Substitutions in a nanobody designed against a RelE/ParE family toxin

The target is a type II toxin-antitoxin system RelE/ParE family toxin.

Target sequence: MRLVITRAATRDLAEIEAFIARDSASAARRFVLKLLDACEGLVDQPRAYAEVGVQNLRKRPFDDYLIFYRLSETVEIVRILHAARDWVRLLDPATD

Starting nanobody, numbered sequentially along the chain: DVQLVESGGGLVQPGGSLRLSCAASGFTFSDYSMGWFRQAPGKEREFIGAITKNGKTVFYAVSEKGRFTISRDNSKNTLYLQMNSLRPEDTAVYYCAANRNIALILLQPLYWGQGTLVTVSS

Modelled complex:
Amino acid sequence: MRLVITRAATRDLAEIEAFIARDSASAARRFVLKLLDACEGLVDQPRAYAEVGVQNLRKRPFDDYLIFYRLSETVEIVRILHAARDWVRLLDPATD
Amino acid sequence: DVQLVESGGGLVQPGGSLRLSCAASGFTFSDYSMGWFRQAPGKEREFIGAITKNGKTVFYAVSEKGRFTISRDNSKNTLYLQMNSLRPEDTAVYYCAANRNIALILLQPLYWGQGTLVTVSS
């Protein structure tokens, strides 16, 4: 099963890195690596996490963030958003 | 003296296949994650995919639509991009890139190659 990432999710990672890097660049890079490790773990257990109920999405919690992904022939990483944000609005396809 | 040198570009017909290589020197290849990017004329450089240092995991951009395969051979210090079902919109200069991990490839590669031109045209 292939692992794919959207441009929106790539931008999300960059924003998360930049936010944490204000305090520590090394901590930011380590955290983004752990996020990507969590994304790659979805290939092994793609159905383990809850469905969102919209856009055929599932969400995996990781620390204070949610990894939104879609399953088909691939595991598609759609967005990576802070759990406290209004992610229902932010998942609107028109924003990417 | 770090060098990344892409090769294998050229003219190919739509529907064709092409395999790009990126030869690396000047660093311990097996300690670095590697990636492929491309830049079409008048457009921004676009992420294609990246592979971990041990080759176990590959992240692909959604835009490649499963037509591309990234692999590496650490014994030859070489990164590969197999491109199938090529289309005119795949016409671009293709670059390999390196950094210590996948996160850094996605955020800001440390080393870049010079690029190899791929033209897909009848």

All structures and effects on binding described here are computed rather than measured.

Problem 1. The starting nanobody is the running best. What do L106Y and L107K, both in its CDR3 loop, do?

Solution. The variant is predicted to bind more weakly. Binder Leu106 originally rests against target Leu36, and binder Leu107 against target Glu17. Lysine might seem a natural partner for that glutamate, but the variant cannot be placed reliably, so there is no evidence of a salt bridge.

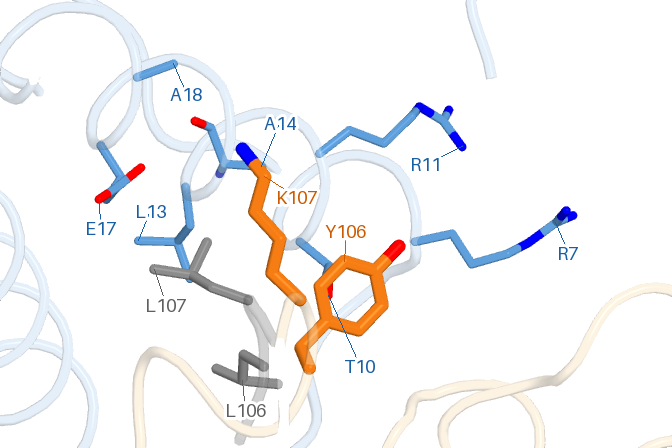
L106Y and L107K overlaid on the earlier pose, with old side chains gray, new ones orange, and target residues, including Leu13 and Glu17, blue. In every panel, a dashed line is a polar contact in that particular model; the text follows the consensus of the predictions, so the two can differ.

Problem 2. How does the CDR3 substitution I102F fare?

Solution. The modelled interaction gets weaker. Binder Ile102 only grazes target Leu36, and with phenylalanine no dependable binding arrangement emerges. The rigid ring may need more room than this spot offers.

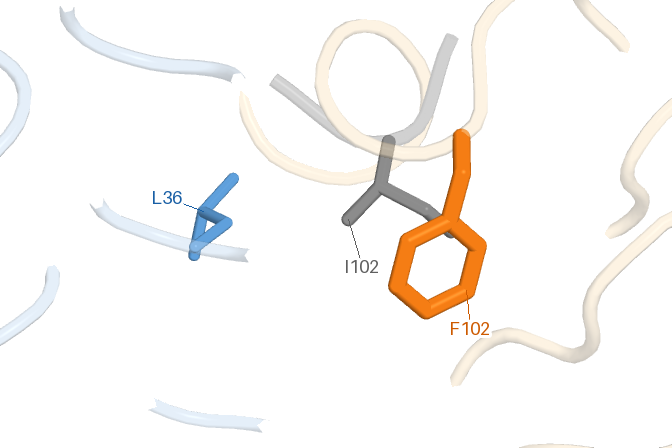
I102F beside target Leu36.

Problem 3. What follows from T57S in CDR2 with L104F in CDR3?

Solution. The pair is predicted to be harmless, but brings no gain and is not kept. Binder Ser57 retains a hydroxyl and, like threonine, hydrogen-bonds to target Glu40. Binder Phe104 lies against target Arg29 as leucine does, so both contacts survive.

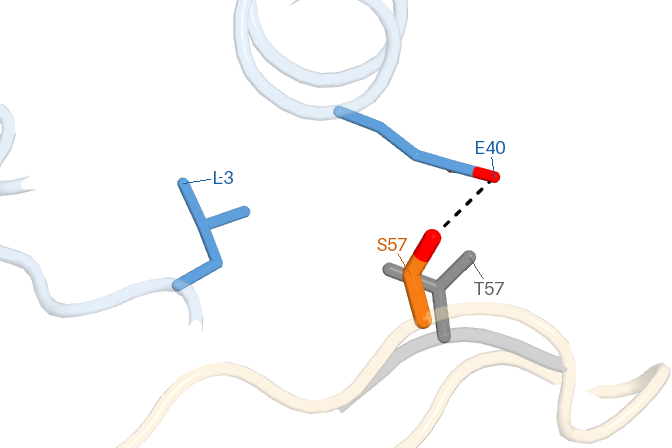
T57S with target Leu3 and Glu40.

Problem 4. This trial combines T57H and F59K in CDR2 with L104Q. What happens?

Solution. Predicted binding is much weaker, with no trustworthy placement. In the running best, binder Phe59 nestles among target Leu3, Leu36, Cys39 and Glu40. A charged lysine probably suits that largely nonpolar patch poorly, though the binder's contacts at 57 and 104 are also at stake.

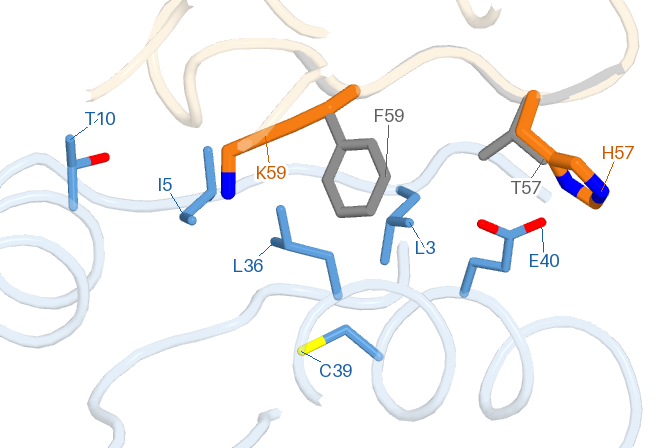
F59K and T57H overlaid on the earlier pose near target Leu3, Leu36, Cys39 and Glu40.

Problem 5. What does L106Y do alone?

Solution. It is predicted to be harmful and leaves the binding geometry uncertain, even without the lysine of the first trial. Target Leu36 probably accommodates the binder's aliphatic Leu106 better than a larger ring with a polar tip.

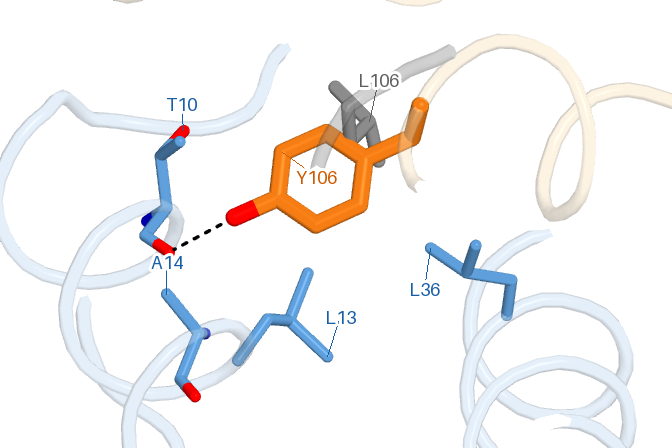
L106Y with target Thr10, Leu13, Ala14 and Leu36.

Problem 6. How does the nanobody respond to S33A in CDR1, together with T57S and L107I?

Solution. It is predicted to bind more tightly, and all three substitutions enter the running best. Binder residue 33 has no lasting target contact in either form, Ser57 preserves the hydrogen bond to target Glu40, and binder Ile107 still meets target Glu17. These contacts do not explain the gain.

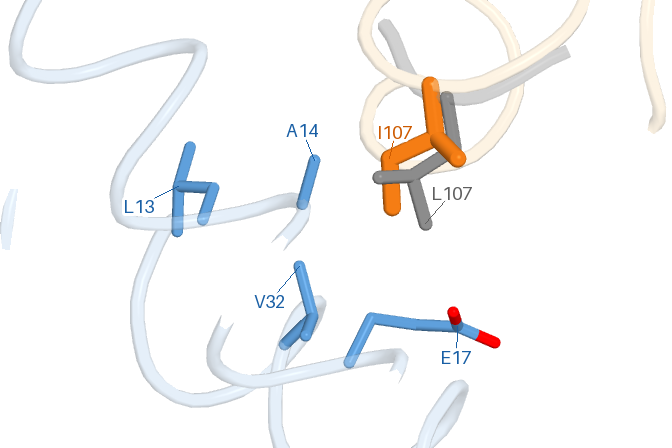
L107I with target Leu13, Ala14, Glu17 and Val32.

Problem 7. What is the effect of A103T, L104Y and I107G, all in CDR3?

Solution. The modelled interaction gets much weaker, and the new contacts cannot be determined. Beforehand, these binder positions touch target Val32, Arg29 and Glu17, respectively. Added bulk at the first two or the missing side chain at the third could be responsible.

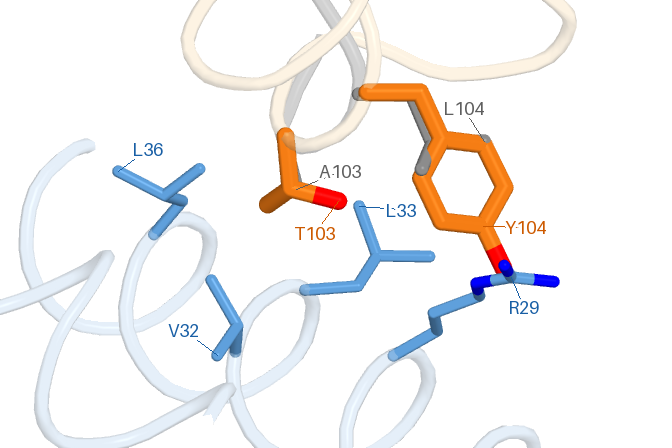
L104Y and A103T overlaid on the earlier pose near target Arg29, Val32 and Leu33.

Problem 8. What happens with A103G and L104G in the same loop?

Solution. The variant is predicted to bind far more tightly and becomes the running best. Yet direct contact shrinks: binder Gly103 only brushes target Val32 and Leu36, and binder Gly104 gives up target Arg29. Glycine's flexibility may let the loop settle with less strain, but neither substitution can be credited separately.

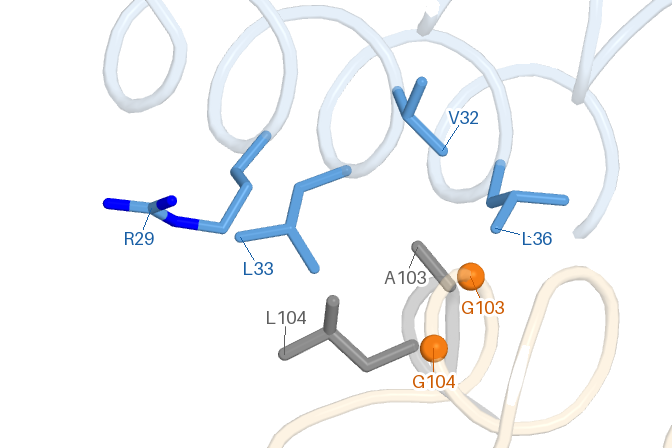
A103G and L104G with target Arg29, Val32, Leu33 and Leu36.

Problem 9. How do V58Y and F59Y in CDR2 fare alongside I102V?

Solution. They are predicted to be very harmful. Binder Tyr59 keeps much of phenylalanine's packing and adds hydrogen bonds to target Glu40 and the backbone of target Leu36. Binder residue 58 still just skims target Leu3, while binder residue 102, seated against target Leu36 in the running best, hardly reaches it as valine. Lost packing or the cost of burying a hydroxyl may outweigh the new bonds.

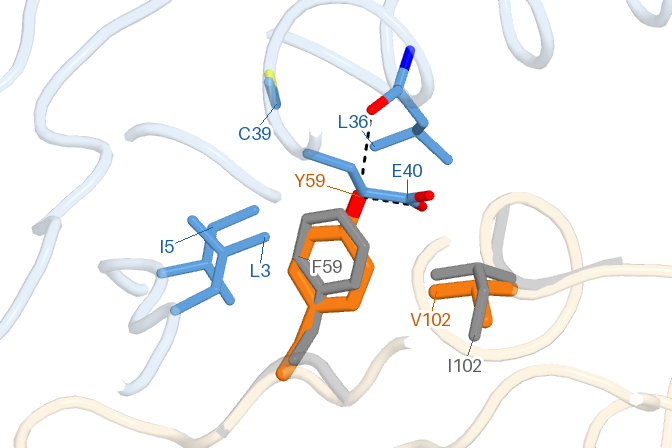
F59Y and I102V with target Leu3, Ile5, Leu36, Cys39 and Glu40.

Problem 10. What do V58I and I102L do together?

Solution. Predicted binding weakens. Binder residue 58 remains marginal at target Leu3, and binder Leu102 trades isoleucine's firm contact with target Leu36 for glancing ones with Leu36 and Glu40. Since the two side chains are isomers, shape may matter here as well as size.

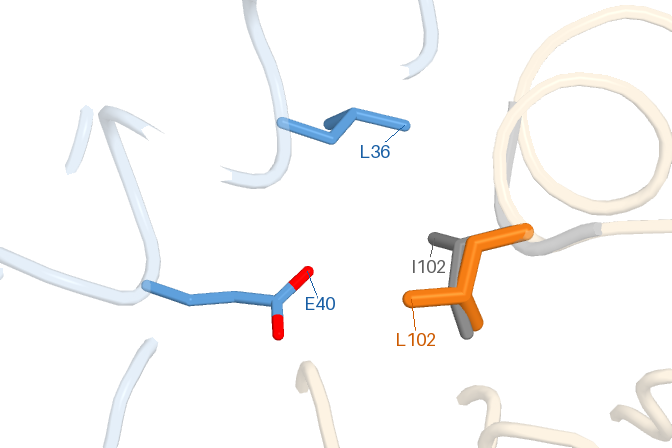
I102L with target Leu36 and Glu40.

Problem 11. This trial makes T52N and V58A in CDR2, plus L106P. What is the result?

Solution. The variant is expected to bind much more weakly and has no well-defined position on the target. Binder Thr52 and Val58 have only faint contacts to lose, whereas Leu106 lies against target Ile5 and Leu36. Proline, which shortens that side chain and constrains the backbone, is a plausible but unproven cause.

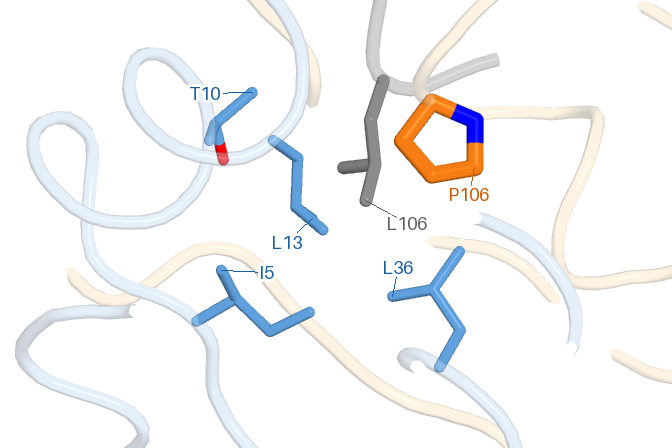
L106P with target Ile5, Thr10, Leu13 and Leu36.

Problem 12. What does G103F do in CDR3?

Solution. The modelled interaction gets stronger, giving a new running best. Where glycine scarcely meets the target, binder Phe103 reaches target Leu13, Ala14, Glu17 and Val32, probably burying nonpolar helical surface under its ring. Elsewhere, binder Tyr60 gains a hydrogen bond to target Arg2, while binder Val62 and Ile107 lose their packing against target Glu76 and Glu17, respectively.

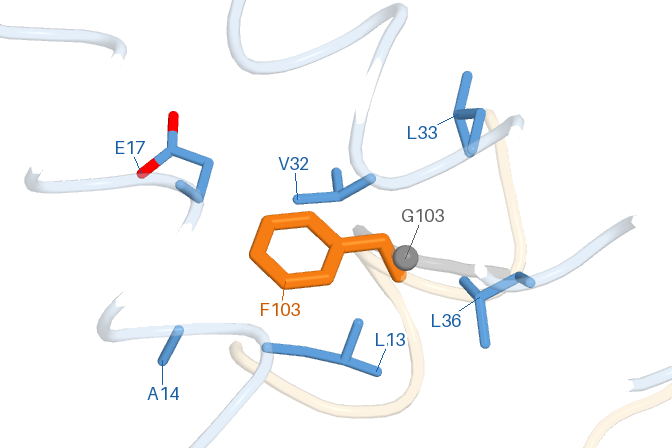
G103F with target Leu13, Ala14, Glu17 and Val32.

Problem 13. How do the CDR3 substitutions N101D, L106F and I107P fare?

Solution. The combination is predicted to be very harmful, and no reliable complex emerges. In the running best, binder Asn101 meets target Leu33, binder Leu106 meets target Ile5, and binder Ile107 grazes target Thr10 and Ala14. A charge beside leucine, a bulkier ring or a stiffened backbone could each contribute.

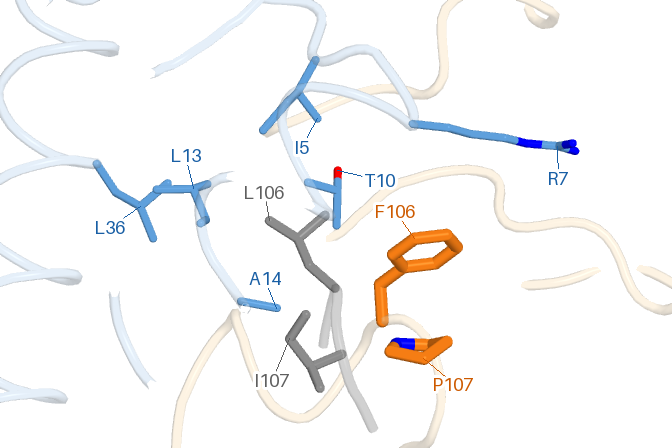
L106F and I107P with target Ile5, Thr10, Ala14 and Leu36.

Problem 14. What is the effect of F59A?

Solution. The nanobody is predicted to bind far more weakly, and its placement becomes uncertain. Binder Phe59 spans target Leu3, Ile5, Leu36, Cys39 and Glu40, bridging a strand and a helix. A methyl group cannot fill the same space, which suggests that the ring anchors the interface.

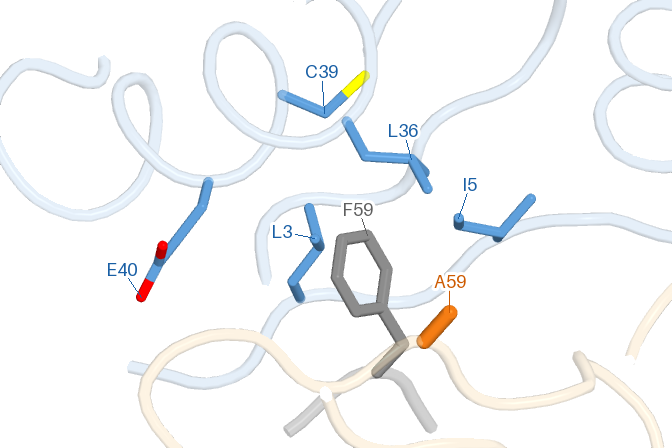
F59A with target Leu3, Ile5, Leu36, Cys39 and Glu40.

Problem 15. What follows from S57A with I107L?

Solution. The modelled interaction gets weaker. Binder Ala57 still touches target Glu40 but lacks the hydroxyl to hydrogen-bond with it, and binder Leu107 only brushes target Ala14. The missing bond is a likely cause, although I107L also reverses part of the sixth trial.

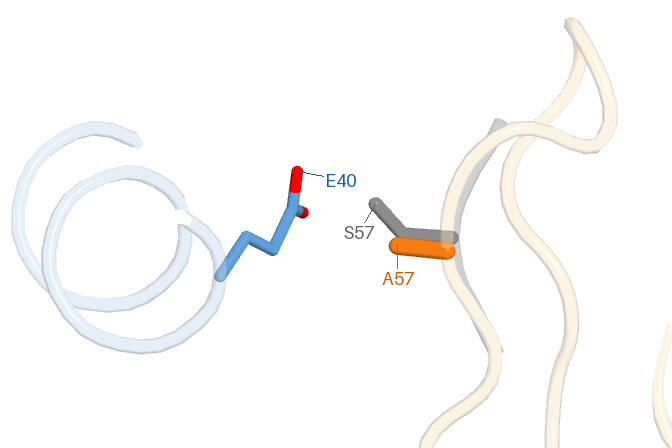
S57A beside target Glu40.

Problem 16. How does F103V compare with the running best?

Solution. It is predicted to bind much more weakly. Binder Val103 sits against target Val32, Leu33 and Leu36 but no longer reaches Leu13, Ala14 or Glu17. Binder Val62 regains target Glu76, without making up the difference. Because glycine also serves reasonably at 103, lost reach may be only part of the reason: valine's branching near the backbone could crowd or strain the loop.

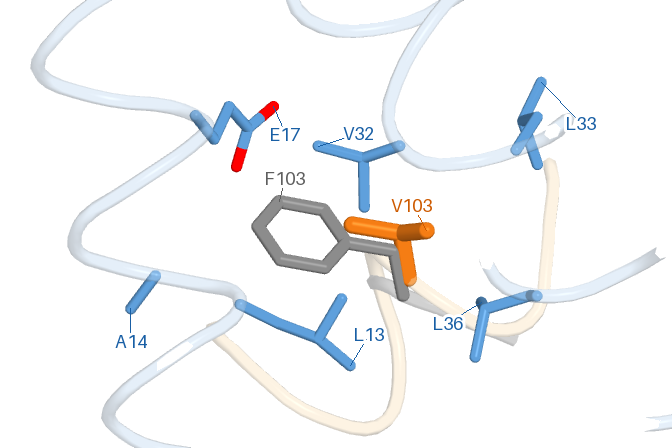
F103V with target Leu13, Ala14, Glu17, Val32, Leu33 and Leu36.

Problem 17. What happens with N101R, L106Q and I107E in CDR3?

Solution. Predicted binding falls sharply, leaving no credible geometry to inspect. The original binder residues face target Leu33, Ile5 and, lightly, Thr10 and Ala14. This mostly nonpolar surface probably offers charged or polar replacements little in return for shedding water, though their individual effects are unresolved.

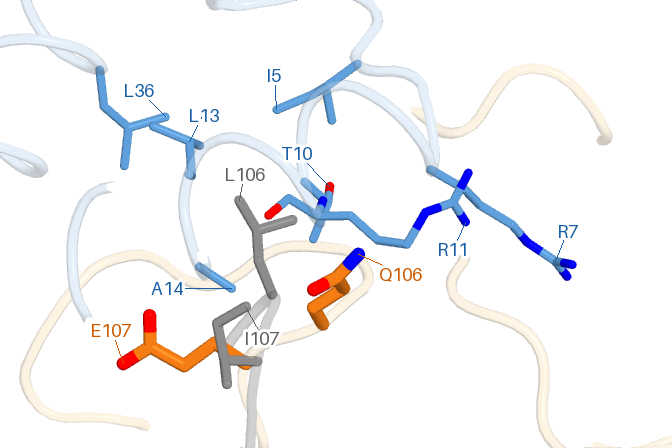
L106Q and I107E overlaid on the earlier pose near target Ile5, Thr10, Ala14 and Leu36.

The best design overall comes from trial 12. It carries S33A, T57S, A103F, L104G and L107I, and is predicted to bind far more tightly than the start, through a confidently modelled interface.

Final sequence: DVQLVESGGGLVQPGGSLRLSCAASGFTFSDYAMGWFRQAPGKEREFIGAITKNGKSVFYAVSEKGRFTISRDNSKNTLYLQMNSLRPEDTAVYYCAANRNIFGILIQPLYWGQGTLVTVSS

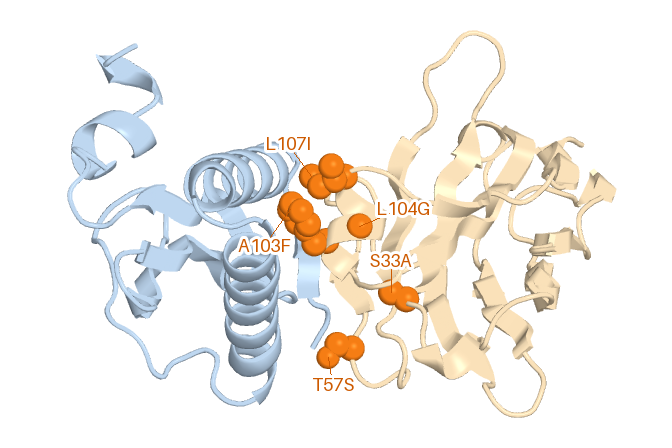
The final complex, with the target pale blue, the binder pale orange and side chains that differ from the start as orange spheres.

Against this target, the predictions favor two phenylalanines on the binder: Phe59 in the patch around target Leu3, Ile5 and Leu36, and Phe103 across target Leu13, Ala14, Glu17 and Val32. They also favor a small hydroxyl-bearing residue at binder position 57 for target Glu40. Binder Asn101, Ile102 and Leu106 supply uncharged contacts with target Leu33, Leu36 and Ile5, respectively. Binder Ala33, Gly104 and Ile107 are supported only as parts of combinations.

The framework contributes too, although no trial varies it. Binder Tyr60 pairs its backbone with target Leu3 and Ile5, and binder Val62 rests on target Val4 and Thr6. Target Arg2 forms a salt bridge with binder Glu64 and hydrogen bonds with binder Tyr60 and the Phe68 backbone.

Single substitutions in the binder are predicted to be harmful when they put alanine at 59, phenylalanine at 102, valine at 103 or tyrosine at 106. With less certainty, the predictions also disfavor new charges or prolines where CDR3 faces the target, and extra hydrogen bonds that come alongside looser nonpolar packing.